Engineer: An arginine, followed by two glycines in a loop, sits in the middle of this site on acyl-coenzyme A thioesterase THEM4 from an Omnitrophica bacterium. The binder is an antibody Fv.

Target: MKKLELKDDGFCFVCGKKNRFGLKIDFTLEKPDKISCEFTPQKQHQGYANIVHGGIIGLILDEAMVQLLWKQGKLAVTADFQMRLREAAYTGEKLNFCARITKRKKRLIHTEATCCNMRGGIIAHAQAKCVLV

Starting design: VH: QVQLVQSGAEVKKPGSSVKVSCKASGYNINDYALNWVRQAPGQGLEWMGRVIAIIDEPDYAEKFKKRVTITADKSTSTAYMELSSLRSEDTAVYYCARPYSSSNIEEYWGQGTLVTVSS VL: EIVLTQSPDFQSVTPKEKVTITCSANSAIDDLYWYQQKPDQSPKLWVHGTSKLASGVPSRFSGSGSGTDFTLTINSLEAEDAATYYCHHMGFKTSTFGGGTKVEIK

Predicted starting complex, target first:
């Protein structure tokens, strides 16, 4: 069985610079095991009127956790992703996303991430299990 | 009803440490950052730092970074601010504060804790 | 690091007169908050989002500004408005207050 080949071609919806329809988010490595980004959702990212689609929050949280592993030279895929939405985020609000590694077991890496608004309200908290390929 | 109740006033000698508590009730402490702000007598407001209880992650003002430790105990819904190597300039009222939510534009502040540093 | 400079430090103003308080940032910021504090009380959120009045704030108050320059205005000063006013910037990792402006009734 052929091994899964993971390549970055610049078209990632979240961070890809070549994807004209993507979010083009730049992630900053804060510590060896912690990463962050800022993003201000716009009208095209809404679900219900003026409320950011929960799926947009979720895909940025997932990408933050994967990007953290990528920047450590680790190729991984998300095997399990759980998110709890705690408060609505509104289009036009600047949001902060932060992710960290919480546990490492050989090929299985546990991560968590949060999304918060400028006021310090927690929009979402997520946990993932990532598997090295 | 949201409430932040702080520990009582303290008198400290220079060079010692103080640990102020802030007990949160009426909301889940994991849902908001909790800020610490101080005010010396006759002076302005000064942000010291905050903690995000759900991940136990503090952020500190550069001025206090080497002397302050901010923590949260989720099981008791209580945050703590510890300031070490106290000087007379640290005499102030110390507040904890929770930001407002999207659904209720109301901030909550503790009653304040007077810390007096004198020799 | 954002630094907020308030001006003036102190105003003594005749009732019904206009009060203007300025807050200048050392670099551009998106939003500014204003707080009112009376003696022996915790600060109260007064203006959020640069120009939106907090609940219960009289319409004689207004906030404005953008970039580095922001203003809190009281169009017709009432006795109950005597207080110290602080501008405040919230960042994701740090926040900062201006030095405050004490407003007294002459």

Analyst: The structures, and the direction in which each change moves binding, are computed predictions that no measurement confirms. HC and LC mark the binder's heavy and light chains, each numbered sequentially.

Engineer: The first round combines HC P99V and Y100D. Is that a stronger binder than the parent sequence, or a weaker one?

Analyst: A far weaker one, by prediction. Both original CDR-H3 residues lie against target R119, and HC Y100 also makes a backbone hydrogen bond to it. Aspartate might seem a natural partner for arginine, but the variant has no reliable placement, and neither change can be blamed alone.

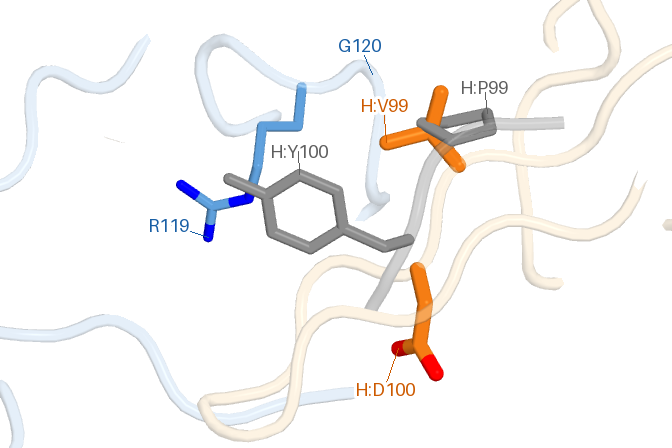
HC P99V and Y100D beside target R119 and G120, with old side chains gray, new ones orange and target residues blue. These views use one predicted model apiece and draw its polar contacts as dashes; a bond that most other predictions lack is treated as absent in the text.

Engineer: Is HC I55L predicted to strengthen or weaken binding?

Analyst: To weaken it. HC I55, in CDR-H2, rests on target strand residues E112 and T114 and makes a backbone hydrogen bond to target R100. Leucine branches farther from the backbone and may fit this surface less well, though its contacts are uncertain.

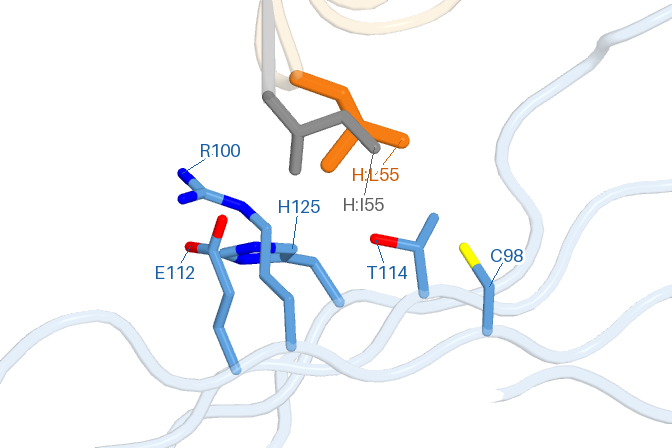
HC I55L with target R100, E112 and T114.

Engineer: Hypothetically, would HC I52V make binding worse or better?

Analyst: Much worse, in the model. HC I52, in CDR-H2, only grazes target I122, and the valine variant cannot be placed with confidence. So light a contact doesn't explain why one methyl group matters this much.

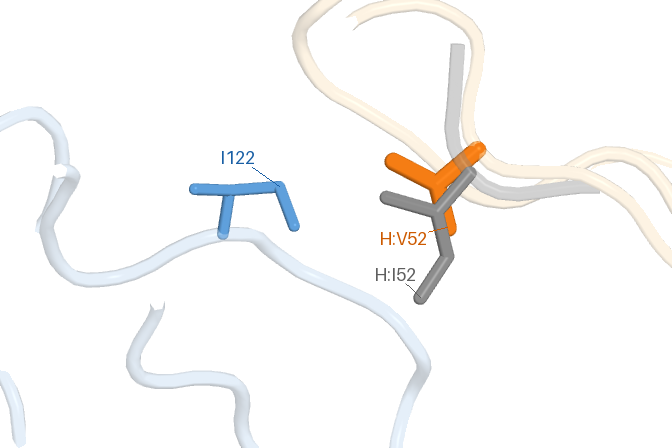
HC I52V beside target I122.

Engineer: In the model, does HC P99K tighten or loosen the complex?

Analyst: It loosens it greatly. The proline sits against target R119 and G120, while lysine gives no dependable arrangement. Since the earlier valine variant also lacks proline, its rigid ring may help shape CDR-H3. A positive charge beside arginine could add to the cost.

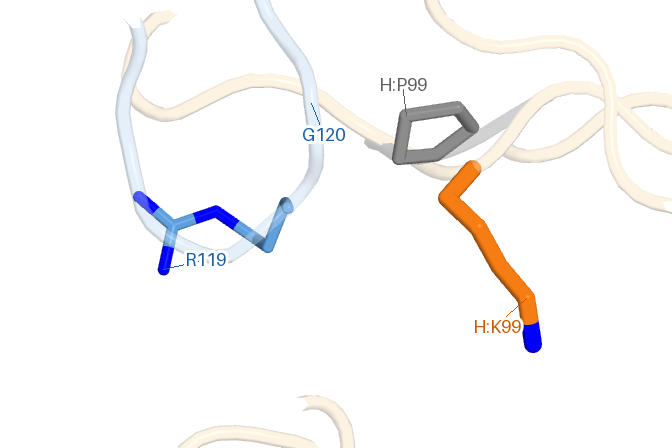
HC P99K with target R119 and G120.

Engineer: Does HC Y32T leave affinity intact?

Analyst: No, predicted affinity drops sharply. HC Y32, in CDR-H1, covers target G121. Glycine leaves backbone exposed for a flat ring to lie on, and threonine is probably too short to substitute, although its position is unresolved.

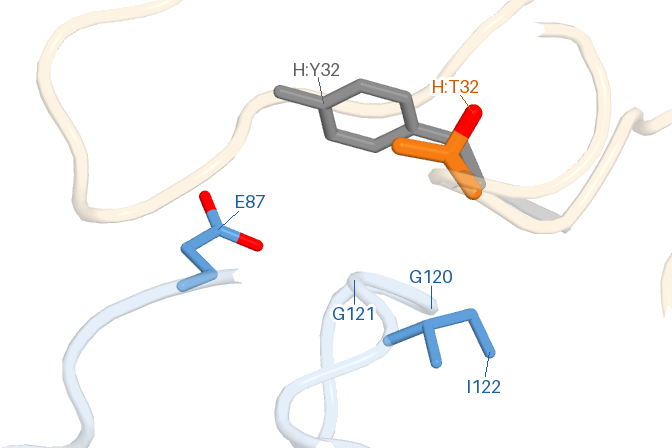
HC Y32T near target G120, G121 and I122.

Engineer: Which better describes HC Y100H, a stronger binder or a weaker one?

Analyst: A stronger one, as predicted, and it becomes the parent sequence. Histidine keeps both the backbone hydrogen bond and the packing with target R119. LC M90 now meets that arginine too, while HC P99 loses target G120 and LC F92 loses target C116. The smaller ring may let both chains settle around the arginine.

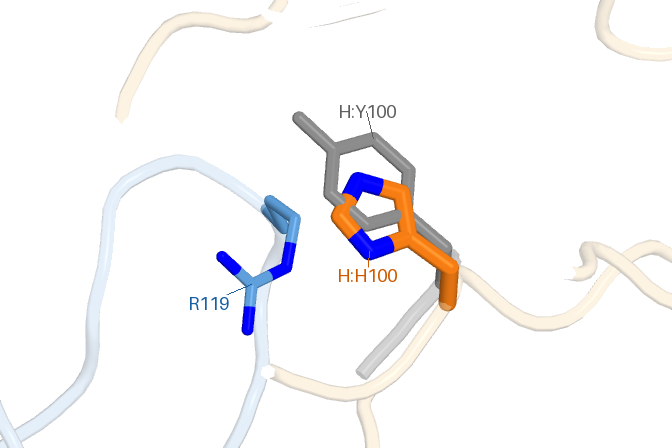
HC Y100H beside target R119.

Engineer: Are HC N28D and I55W together predicted to strengthen or weaken binding?

Analyst: To strengthen it, so both join HC Y100H in the parent sequence. In CDR-H1, aspartate turns a faint contact with target R86 into a salt bridge. Tryptophan keeps isoleucine's backbone bond to target R100 and its contact with T114, and spreads over target C98, A99, R100, E112 and A113. HC I52 and I54 also close against target I122. Charge pairing and a broad ring across the strands could both help, but this round cannot separate them.

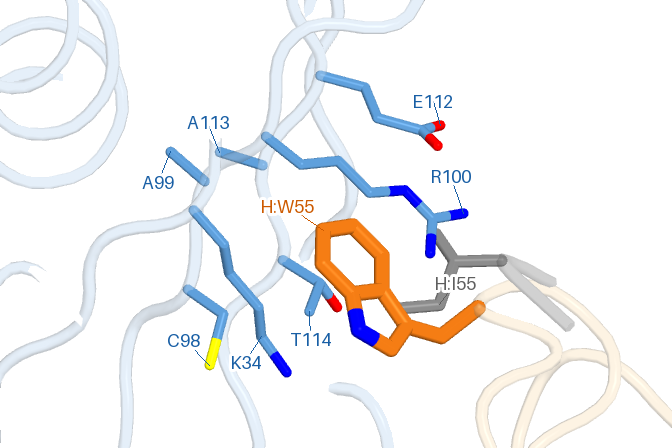
HC I55W with target C98, A99, R100, E112, A113 and T114.

Engineer: Does LC G91D tighten or loosen the modelled complex?

Analyst: It loosens it considerably. This CDR-L3 glycine hardly reaches target M118. Aspartate presses against it and forms a salt bridge with target K94, while HC D31 gains packing with target R86. However, the new carboxylate lies near target E38. That repulsion, or the loss of glycine's flexibility, may outweigh the gains.

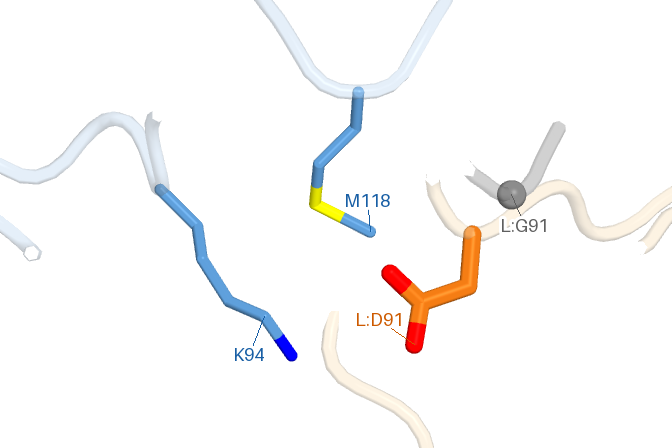
LC G91D with target K94 and M118.

Engineer: Is affinity intact after LC Y33W?

Analyst: No, computed affinity falls steeply. The CDR-L1 tyrosine just brushes target R119, and tryptophan yields no trustworthy complex. A larger ring might crowd the neighboring loops, but the contacts don't establish that.

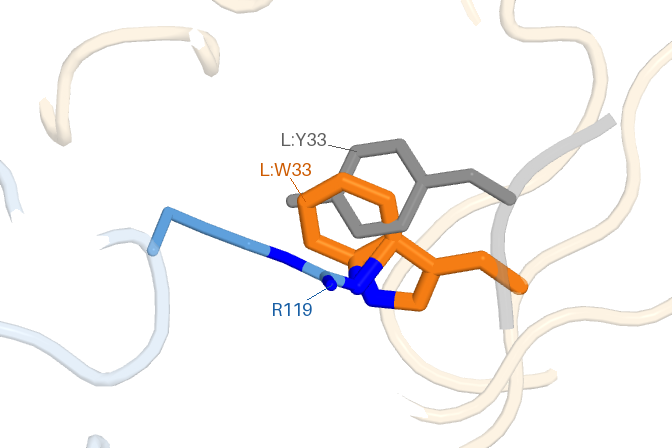
LC Y33W beside target R119.

Engineer: Would HC D31V with LC F92Y make binding worse or better?

Analyst: Far worse, by prediction. HC D31, in CDR-H1, has a salt bridge with target R86 and a backbone hydrogen bond with target I122. LC F92, in CDR-L3, nestles among target E38, K94, L95, N96, N117 and M118. Valine removes a charge and tyrosine adds a hydroxyl to accommodate. With the variant's placement uncertain, either could be responsible.

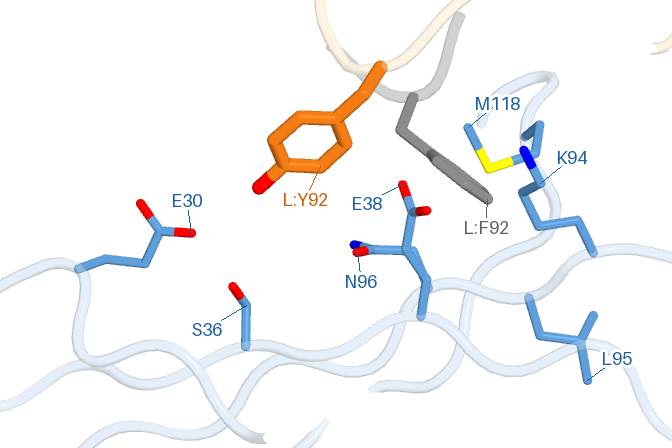
LC F92Y among target E38, K94, L95, N96 and M118.

Engineer: Is LC F92E a stronger binder than the parent sequence, or a weaker one?

Analyst: A much weaker one in the prediction, with no settled binding geometry. Glutamate gives up the ring that lies against target L95, M118 and their neighbors, and would probably put negative charge beside target E38.

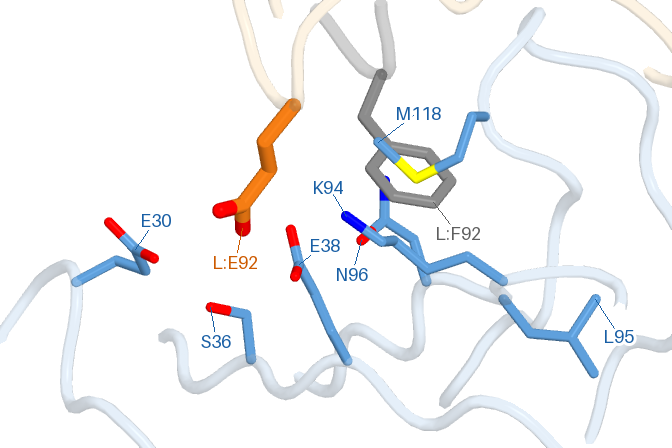
LC F92E among target E38, K94, L95 and M118.

Engineer: Is HC D28F expected to strengthen or weaken binding?

Analyst: To weaken it greatly. The salt bridge with target R86 disappears, and phenylalanine finds no lasting contact. A new bridge from HC E57 to target K31 doesn't compensate. This suggests the aspartate matters, without showing how much it adds over the original asparagine.

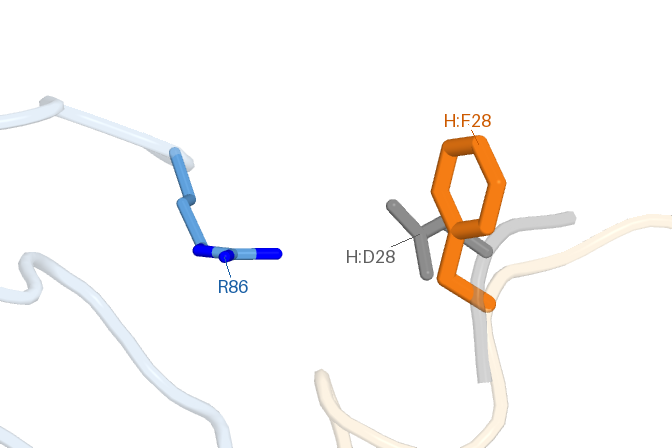
HC D28F beside target R86.

Engineer: Hypothetically, is binding worse or better with HC A33S?

Analyst: Far worse, as modelled. Serine keeps this CDR-H1 alanine's packing and backbone bond with target G120, and adds a hydrogen bond to the backbone of target R119. Elsewhere, HC E57 trades its salt bridge with target R100 for K31, and HC S102 trades its bond to target A88 for E93. The hydroxyl may shift a close fit enough to cost more than it earns.

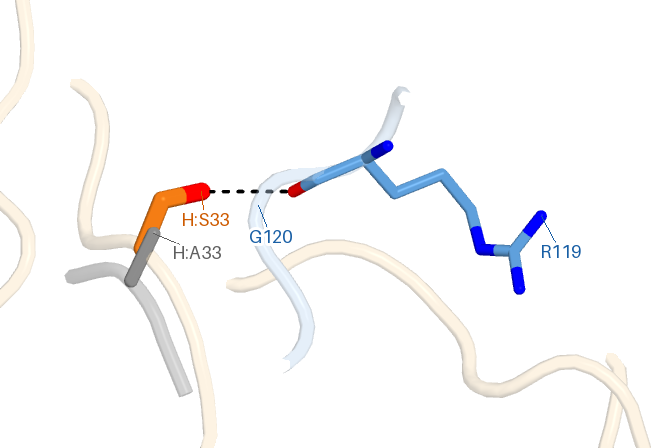
HC A33S with target R119 and G120.

Engineer: Does HC Y32F tighten or loosen the complex?

Analyst: Neither; modelled binding is about the same, and the parent sequence keeps tyrosine. Phenylalanine also covers target G121. Taken with the threonine result, this suggests the ring matters and its hydroxyl is dispensable.

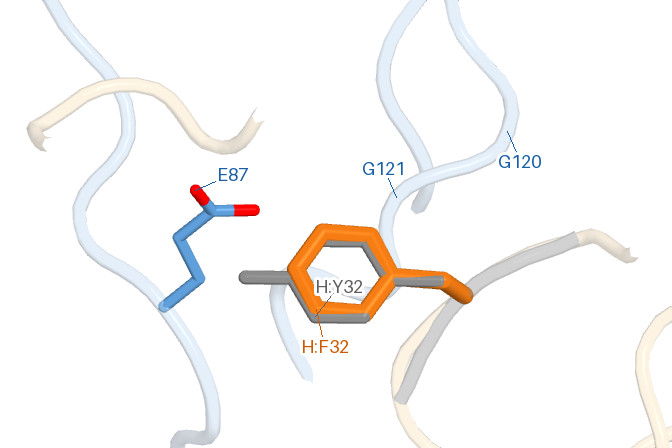
HC Y32F near target E87, G120 and G121.

Engineer: Do HC S102T and LC F92S leave affinity intact?

Analyst: No, predicted affinity drops heavily. HC S102, in CDR-H3, hydrogen-bonds to target E87, R119 and the A88 backbone, and leans on target Y90. Threonine's methyl might disturb that network, while serine at LC 92 removes the aromatic surface. No convincing complex emerges to distinguish these effects.

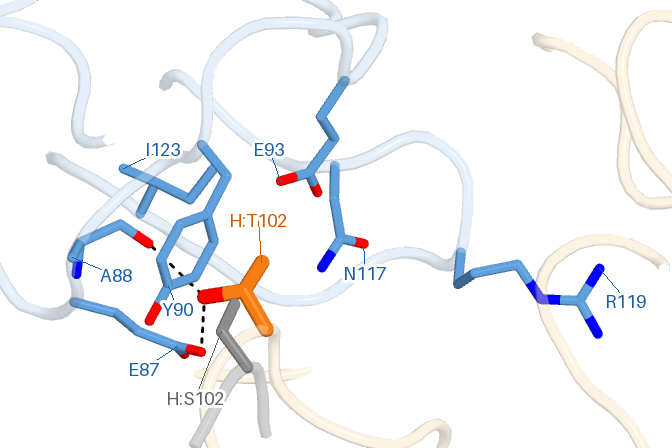
HC S102T with target E87, A88, Y90 and R119.

Engineer: Does HC R50P give a stronger binder or a weaker one?

Analyst: A far weaker one is predicted. This CDR-H2 arginine only skims target M118, R119 and G120, so its contacts explain little. The variant has no clear placement, perhaps because proline distorts the backbone supporting the loop.

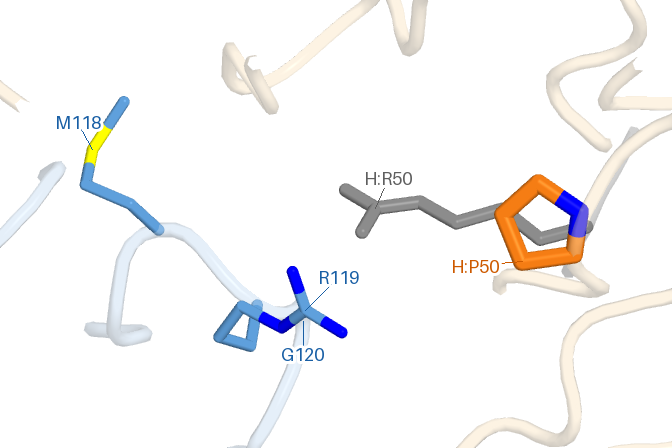
HC R50P near target M118, R119 and G120.

Engineer: Is HC S101E predicted to strengthen or weaken binding?

Analyst: To weaken it severely. The CDR-H3 serine makes only glancing contact with target E87 and R119. Glutamate ends up near target E87, where repulsion is likely. HC E57 also loses its bridge to target R100, and HC S102 its bond to target A88.

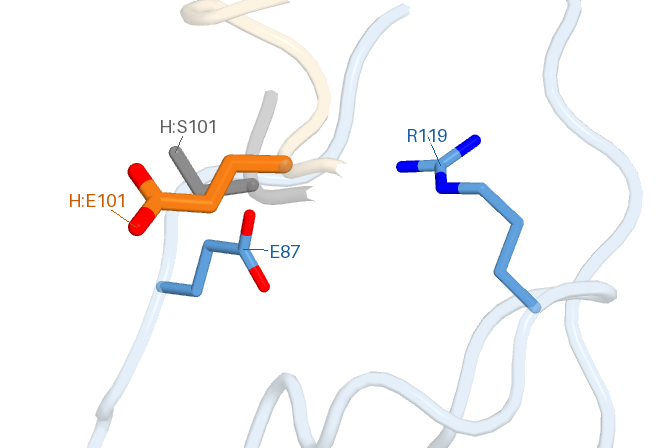
HC S101E with target E87 and R119.

Engineer: Which design comes out best overall?

Analyst: The one carrying HC N28D, I55W and Y100H. It is predicted to bind far better than the start, with moderate confidence in its interface.

Final design: VH: QVQLVQSGAEVKKPGSSVKVSCKASGYDINDYALNWVRQAPGQGLEWMGRVIAIWDEPDYAEKFKKRVTITADKSTSTAYMELSSLRSEDTAVYYCARPHSSSNIEEYWGQGTLVTVSS VL: EIVLTQSPDFQSVTPKEKVTITCSANSAIDDLYWYQQKPDQSPKLWVHGTSKLASGVPSRFSGSGSGTDFTLTINSLEAEDAATYYCHHMGFKTSTFGGGTKVEIK

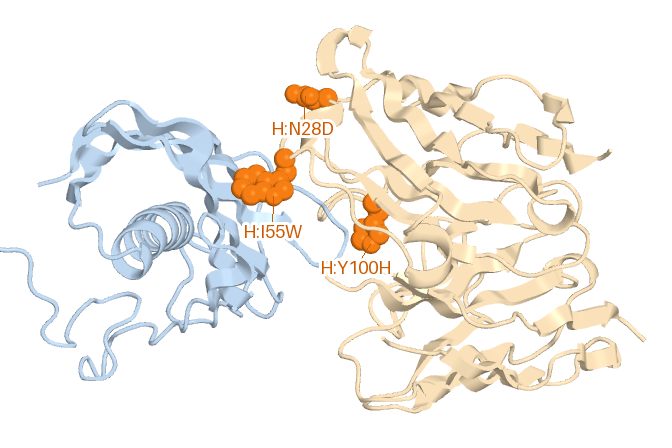
The final complex, with the target pale blue, the binder pale orange and HC D28, W55 and H100 as orange spheres.

Engineer: What does this target want from a binder?

Analyst: The predictions favor a close fit around the target's R119 loop: proline at HC 99 and histidine at HC 100 against the arginine, alanine at HC 33 against G120, and an aromatic ring at HC 32 over G121. Around that, they favor aspartates at HC 28 and 31 facing target R86, isoleucine at HC 52, a hydrogen-bonding serine at HC 102, and tryptophan at HC 55 and phenylalanine at LC 92 on the strands. Support for HC D31, W55 and S102 rests on contacts and paired changes.

They disfavor acidic side chains near target E38 or E87, extra bulk at HC 33 or LC 33, and proline at HC 50. They also favor caution at lightly contacting positions, where even a conservative change can be costly.